An aspartate in a loop of Ribonuclease P protein component 2 sat at the centre of this nanobody's binding site, with all three of the binder's CDR loops reaching toward it. More acidic side chains lay nearby, along with a phenylalanine on another loop of the target. Every structure and outcome described here was computed, and none was measured.

The target: MKRLKSPPALRAKKRYIIFRVHSDDPEFRPDFLNIRGAIWNSLEGWLGEAGLAKADVKFIMNLWDSRKQTGFLSCSPKFVDQVKVALALVHQVGDERVILQVLRVSGTIKGGKEKVRS

The starting nanobody: QVQLVESGGALVQPGGSLRLSCAASGRTSSILSIRWYRQAPGKEREWVAYINMKGPMTLYEDSVKGRFTISRDDARNTVYLQMNSLKPEDTAVYYCAAKARIRGERIEYWGQGTQVTVSS

Predicted complex (target, then binder):
Amino acid sequence: MKRLKSPPALRAKKRYIIFRVHSDDPEFRPDFLNIRGAIWNSLEGWLGEAGLAKADVKFIMNLWDSRKQTGFLSCSPKFVDQVKVALALVHQVGDERVILQVLRVSGTIKGGKEKVRS
Amino acid sequence: QVQLVESGGALVQPGGSLRLSCAASGRTSSILSIRWYRQAPGKEREWVAYINMKGPMTLYEDSVKGRFTISRDDARNTVYLQMNSLKPEDTAVYYCAAKARIRGERIEYWGQGTQVTVSS
């Protein structure tokens, strides 16, 4: 029986998308649950129930930075572009207009944190 | 047009409590949200709290979280700011502001302010 030699990088299990929230009012700082809800609603609308299940999106609460308004989510590598579209479709939280900027896509949390520092 | 009138500002001892009111009149159904700001002498105005008038969302600035509570009474078109455990650094003129949608535009309305003084 021959062993298959596959580099670990070819079997990447997830990607991290790091994003920043920009509000029309710079003092409007939604909390983690507000941002998660807005993104989740957009993901459901863009991907539908079946697509969202395949995307395997998870929000990482302990990496939310309220001062910088930055956060991390993870998803299936196949769905990175579709999740980015869903982020771009978010235009409002509460009554404030917002824009979500993708800062970085990374295979690790550590790589993602290096971008957020800047 | 929307008009806002604040009330409830007073002189209070440290550790005390006050409740501020923001009474709205005019086209109140056009109001999307109400916010409290404060401005101490020589300082920039800072946001304090937010309430969505179309849903359950509230937000607080970090230094007041756990001490201040924003709420609303829709029947009276009034928003309240309950301020507990007051500190000298809470001394400021407090303003409420409303964001409203009128003819498709977002317009901001401000009250006149009410003075809160926390001093022994």

Residues are numbered sequentially along each chain, without an antibody scheme, which makes the aspartate D95. At the start, the binder's L32, S33, R35, Y50 and R106 all contacted it, while its Y50, M57 and L59 rested against the target's F28. Each step made one mutation in the current lead, the best design up to that point.

The first step, Y50W in CDR2, was predicted to be strongly deleterious. The tyrosine had packed against the target's F28 and D95, hydrogen bonding to both the side chain and the backbone of the aspartate. With tryptophan, the nanobody could not be placed reliably on the target. The larger ring has no hydroxyl and probably could not reproduce those bonds, so Y50 stayed.

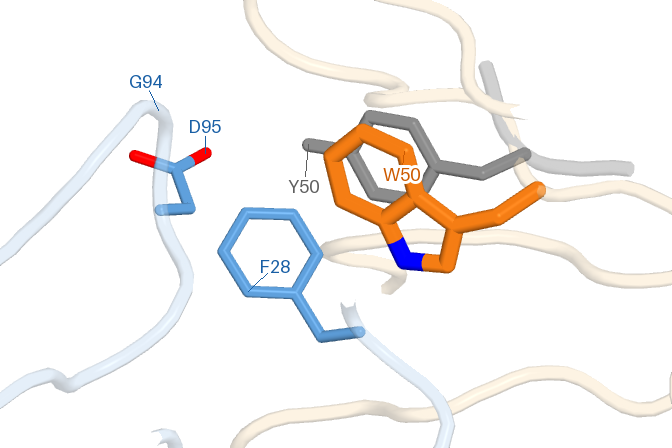
Y50W beside the target's F28, G94 and D95, with the old side chain in gray, the new one in orange and target residues in blue. Dashes in these pictures mark polar contacts in a single prediction; the text follows the consensus of the predictions, so the two can differ.

With R35Y in CDR1, the modelled interface deteriorated sharply. Arginine had formed salt bridges with the target's D25, D95 and E96 and also lay against E96, whereas the variant had no dependable binding mode. A neutral ring was presumably a poor substitute for a positive charge among these carboxylates.

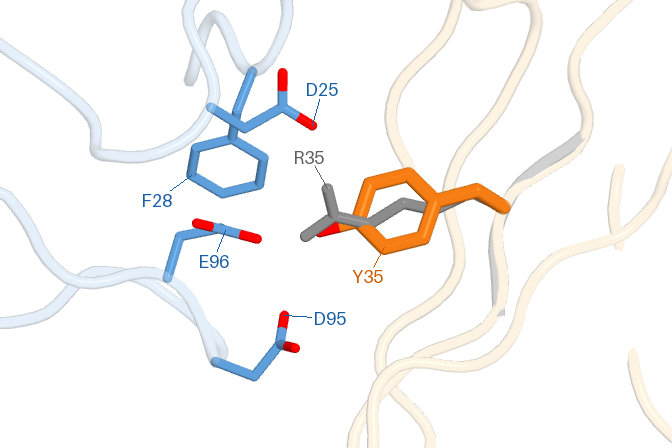
R35Y laid onto the earlier design's pose, with the target's D25, F28, D95 and E96.

Next came L32I, also in CDR1, which was predicted to diminish binding greatly. Leucine had leaned on the target's D95, and its isomer left the arrangement of the complex uncertain. Isoleucine branches closer to the backbone, which may have crowded the loop, although the contacts alone did not explain so large an effect.

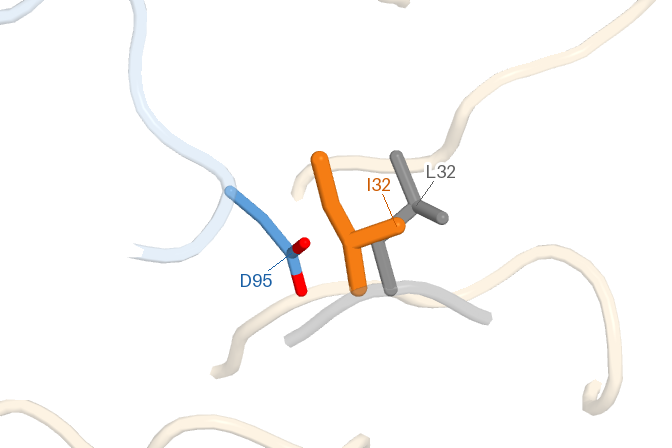
L32I next to the target's D95.

N52Y in CDR2 was predicted to be beneficial. Asparagine had only grazed the target's G94 and D95, while tyrosine packed against both. Glycine leaves its backbone accessible, and a flat ring probably made a good cover for that stretch of the loop. This variant became the current lead.

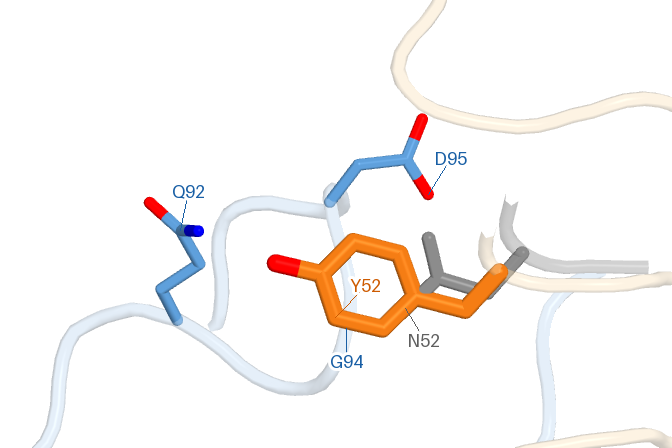
N52Y with the target's Q92, G94 and D95.

Y50W was then tried again, now alongside Y52, and the modelled interface deteriorated severely. Y50 had still been touching the target's F28 and hydrogen bonding to D95, and tryptophan again yielded no convincing complex. The added packing at position 52 apparently could not make up for the change.

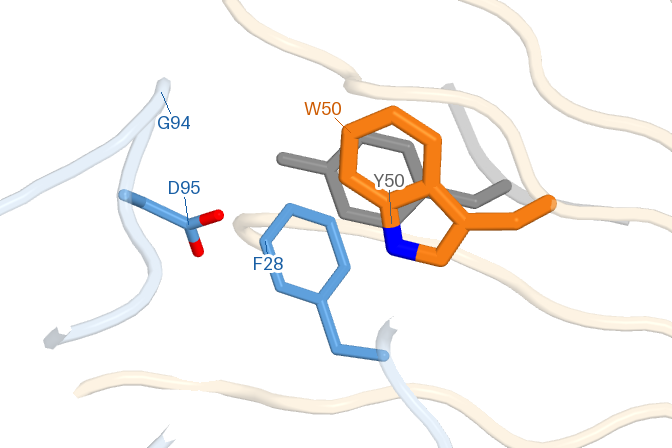
Y50W in the Y52 design, near the target's F28, G94 and D95.

The following step, Y52T, was predicted to be highly deleterious. It removed the ring lying over the target's G94 and D95, and the binder's position became unclear. Threonine may have been too short to cover that surface. Size was unlikely to be the whole story, however, because the small asparagine had supported a complex in the starting design.

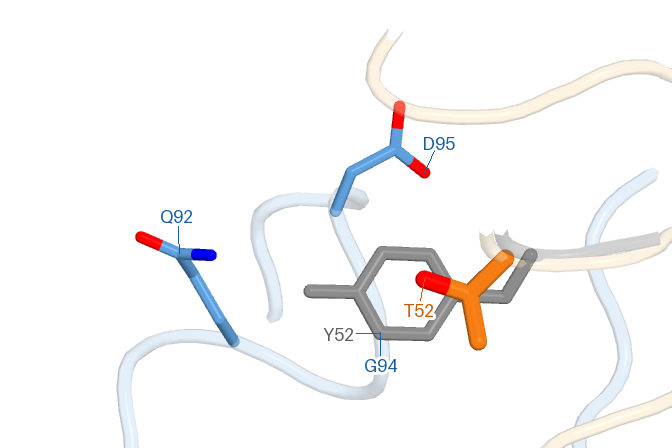
Y52T beside the target's Q92, G94 and D95.

In CDR3, K99Y was predicted to diminish binding. The lysine of the current lead formed salt bridges with the target's D25 and E96, whereas tyrosine merely brushed D95. The binder's R106 picked up a salt bridge to E96, but this did not appear to offset the loss of a positive charge beside the acidic patch. K99 was retained.

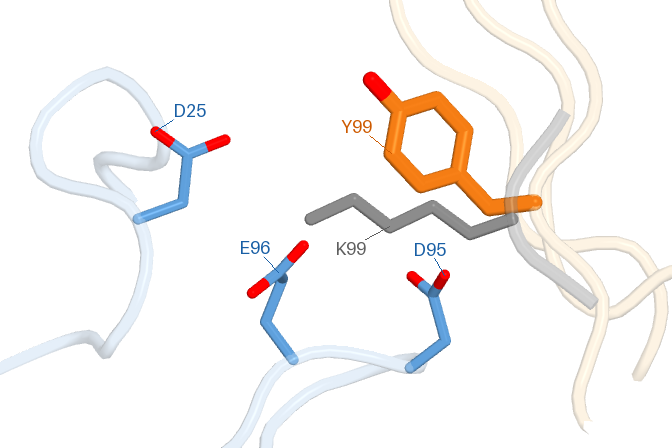
K99Y with the target's D25, D95 and E96.

When R35K was introduced, the modelled interface deteriorated. Lysine kept the salt bridges to the target's D25 and E96 but lost the bridge to D95 and the packing against E96. The setback was milder than with tyrosine, suggesting that charge did part of the work. Arginine's broad guanidinium group could probably span carboxylates that lysine's compact amino group could not reach together.

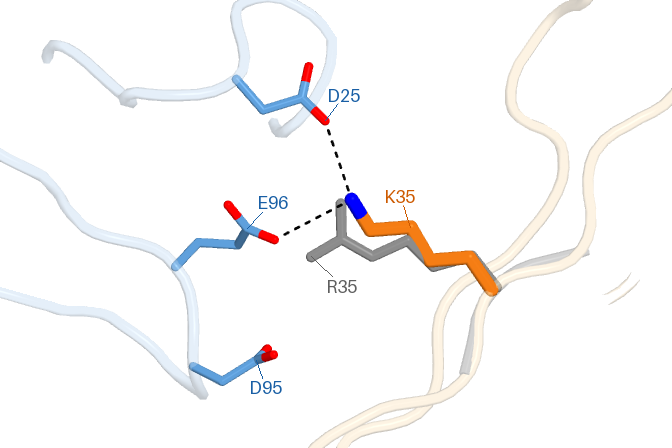
R35K among the target's D25, D95 and E96.

At the same position, R35S was predicted to diminish binding drastically. Serine had neither the charge nor the length for arginine's salt bridges to the target's D25, D95 and E96, and no trustworthy complex emerged. A small neutral residue and a large one had now both fared very poorly, which pointed to a need for positive charge.

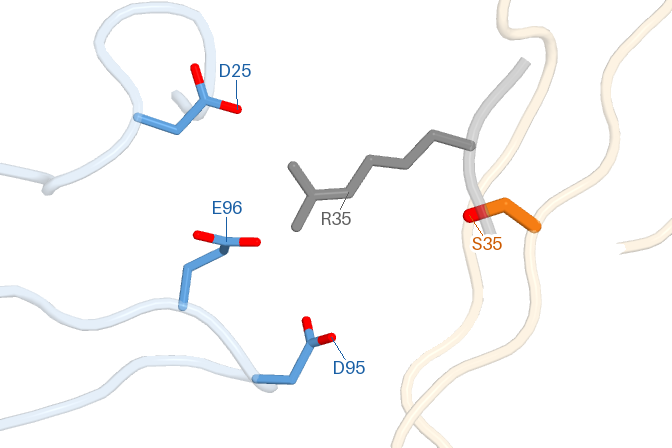
R35S shown with the target's D25, D95 and E96.

Back in CDR2, Y52Q caused the modelled interface to deteriorate markedly. Tyrosine's contact with the target's G94 and D95 gave way to a binder with no settled orientation. A flexible amide may have been a poor replacement for a rigid ring, though the contacts did not reveal why glutamine was less acceptable than the original asparagine.

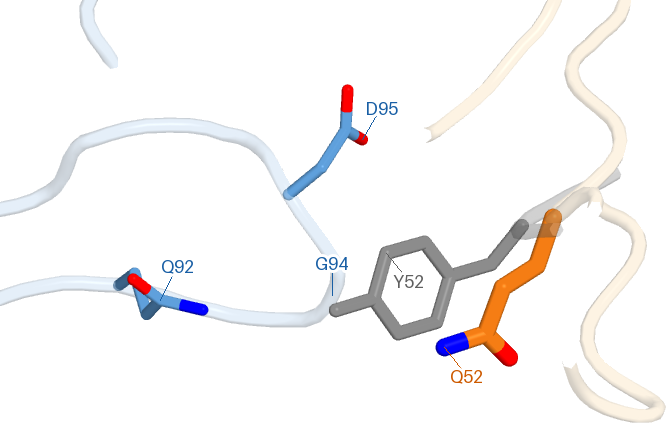
Y52Q near the target's Q92, G94 and D95.

The CDR1 mutation L32S was predicted to be neutral. Like leucine, serine packed against the target's D95, and it added a hydrogen bond to that residue. The neighbouring S33 of the binder also gained a backbone hydrogen bond to D95. These polar contacts may simply have balanced the loss of leucine's nonpolar bulk, and the current lead kept L32.

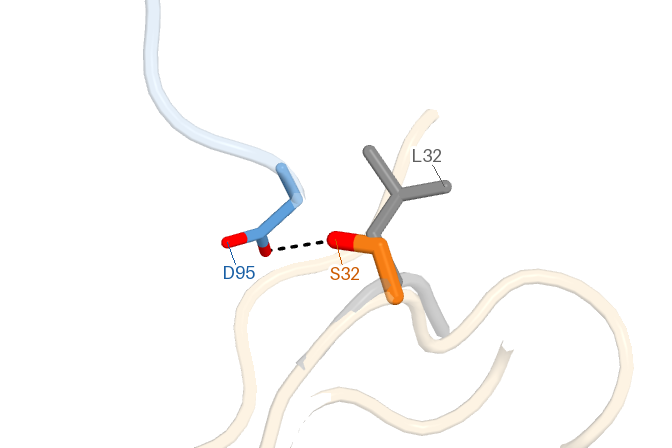
L32S beside the target's D95.

For Y50M, the prediction was strongly deleterious. Tyrosine had combined packing on the target's F28 with hydrogen bonds to D95, and the methionine variant found no reliable fit. Methionine can mould itself to a nonpolar surface, but it cannot donate a side-chain hydrogen bond, so hydrophobic contact alone seemed insufficient.

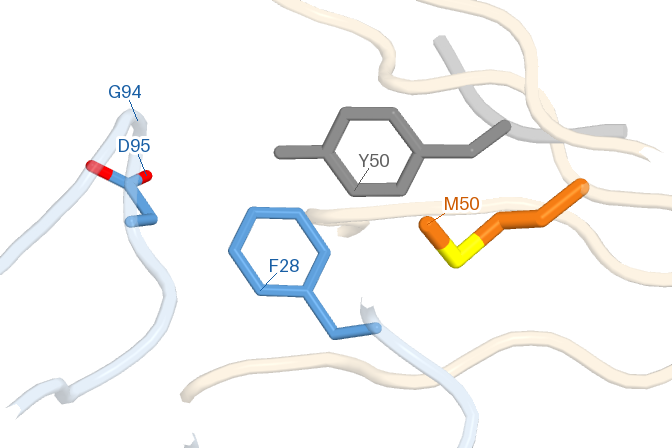
Y50M with the target's F28, G94 and D95.

S33K in CDR1 was predicted to diminish binding severely. Serine had hydrogen bonded to the target's D95, while lysine left the docking unresolved. A positive charge might seem a natural partner for an aspartate, but this position was already within a serine's reach of it. The much longer side chain probably had too little room.

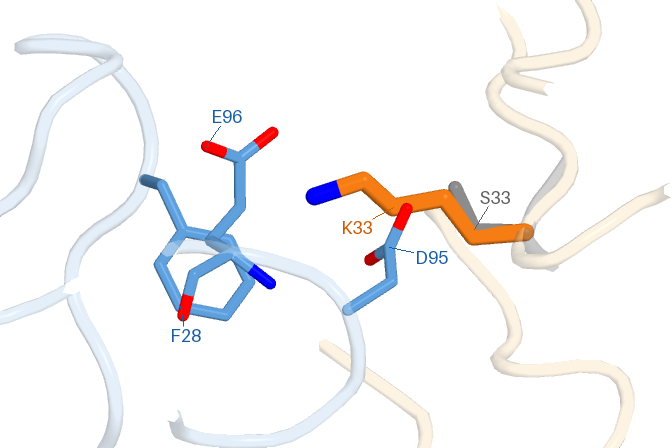
S33K laid onto the earlier design's pose, with the target's F28, D95 and E96.

Y50F followed, and the modelled interface deteriorated steeply. Phenylalanine preserved the ring that had met the target's F28 and removed only the hydroxyl, yet it gave no credible placement. This was the cleanest sign that the hydrogen bonding between Y50 and the target's D95 mattered, and it also fitted the results with tryptophan and methionine.

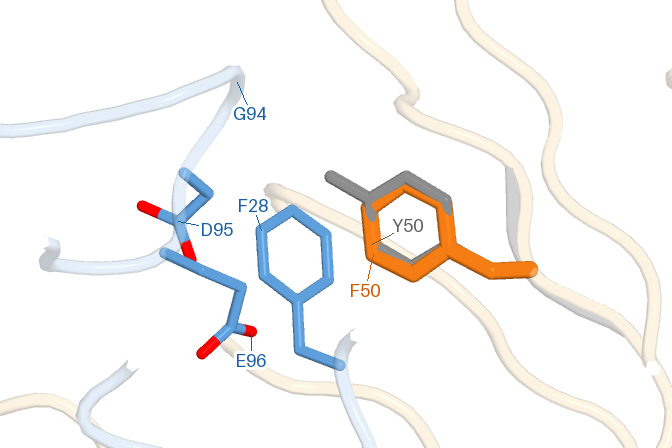
Y50F near the target's F28, G94, D95 and E96.

The next mutation, Y52R, was predicted to be very deleterious. Where tyrosine had covered the target's G94 and D95, arginine produced no well-defined complex, despite the nearby negative charge. Shape seemed to count for more than charge at this position, and Y52 remained.

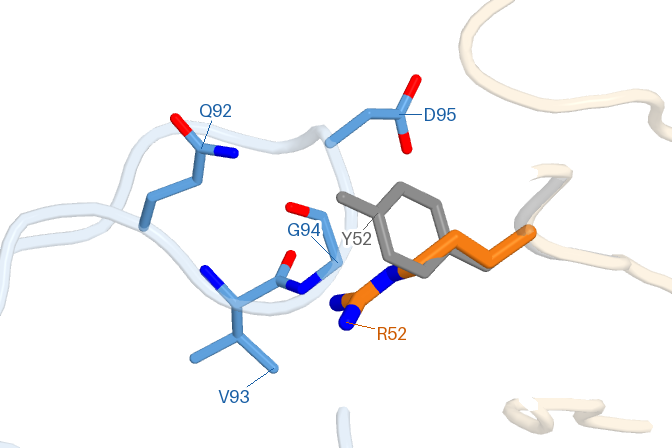
Y52R laid onto the earlier design's pose, with the target's Q92, V93, G94 and D95.

Further along CDR2, L59Q was predicted to boost binding. Leucine had packed against the target's F28 and P30. Glutamine kept those contacts, extended them to D31, and hydrogen bonded to N34 and to the backbone of R29 and D31. Its methylene groups apparently preserved the packing while its amide engaged polar groups that leucine could not.

The change reached the nanobody's framework too: Y37 settled against the target's E27, R45 formed a salt bridge with that glutamate, and W47 met the target's F28. Meanwhile, the binder's M57 lost contact with F28, and its K99 lost the salt bridge to E96. This suggested a shift in how the nanobody sat. The variant became the current lead, carrying both Y52 and Q59.

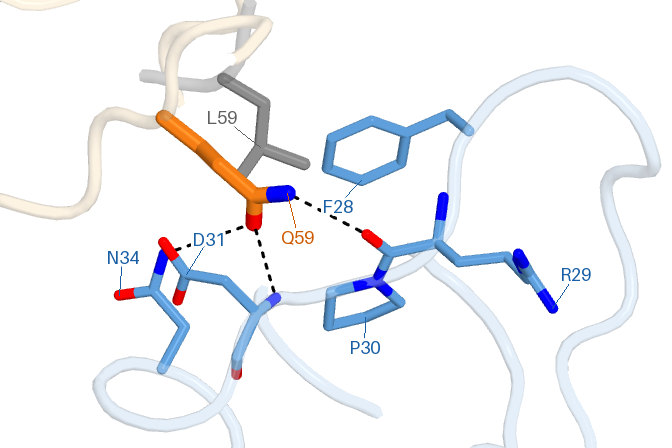
L59Q with the target's F28, R29, P30, D31 and N34.

On that background, Y50T was predicted to diminish binding greatly. Tyrosine had still packed against the target's F28 and bonded to the side chain and backbone of D95, and with threonine the complex could not be modelled with confidence. Threonine has a hydroxyl, but presumably held it too close to the binder's backbone to reach the same partners.

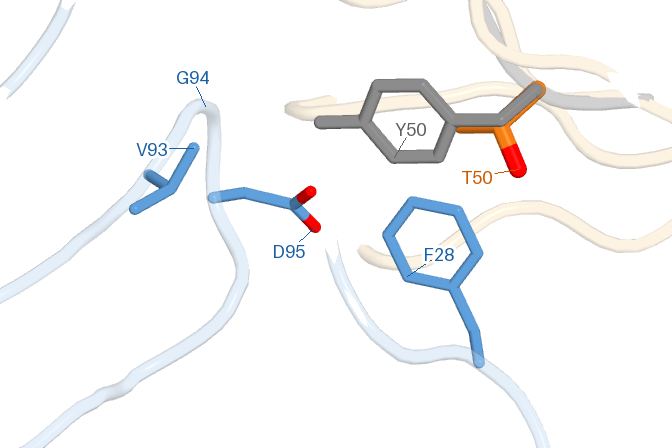
Y50T laid onto the earlier design's pose, with the target's F28, V93, G94 and D95.

The best design overall combined N52Y and L59Q. It was predicted to bind far better than the starting nanobody, although confidence in its modelled interface was only moderate.

Its sequence: QVQLVESGGALVQPGGSLRLSCAASGRTSSILSIRWYRQAPGKEREWVAYIYMKGPMTQYEDSVKGRFTISRDDARNTVYLQMNSLKPEDTAVYYCAAKARIRGERIEYWGQGTQVTVSS

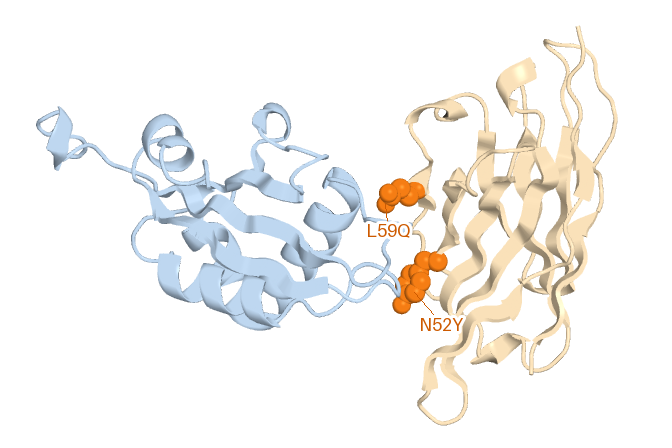
The whole final complex, with the target in pale blue, the binder in pale orange and the side chains changed by N52Y and L59Q as orange spheres.

Taken together, the predictions favored a binder that surrounded the target's D95 with closely fitted side chains. That meant tyrosine at binder position 50, with its ring on the target's F28 and its hydroxyl at D95, and a small hydrogen-bonding serine at 33. Facing the target's acidic patch of D25, D95 and E96, they favored arginine at 35, supported by lysine at 99. The gains came from broadening this core, with a tyrosine at 52 over the target's G94 and D95, and a glutamine at 59 that both packed and hydrogen bonded along the target's stretch from F28 to N34.

Binder position 32 accepted leucine or serine, but not the beta-branched isoleucine. The predictions also argued against neutral residues at 35 or 99, against even close relatives of tyrosine at 50, and against threonine or glutamine at 52. Acidic as the site was, they disfavored long, basic side chains at 33 and 52, preferring positive charge where it appeared to have the room and reach to meet a carboxylate.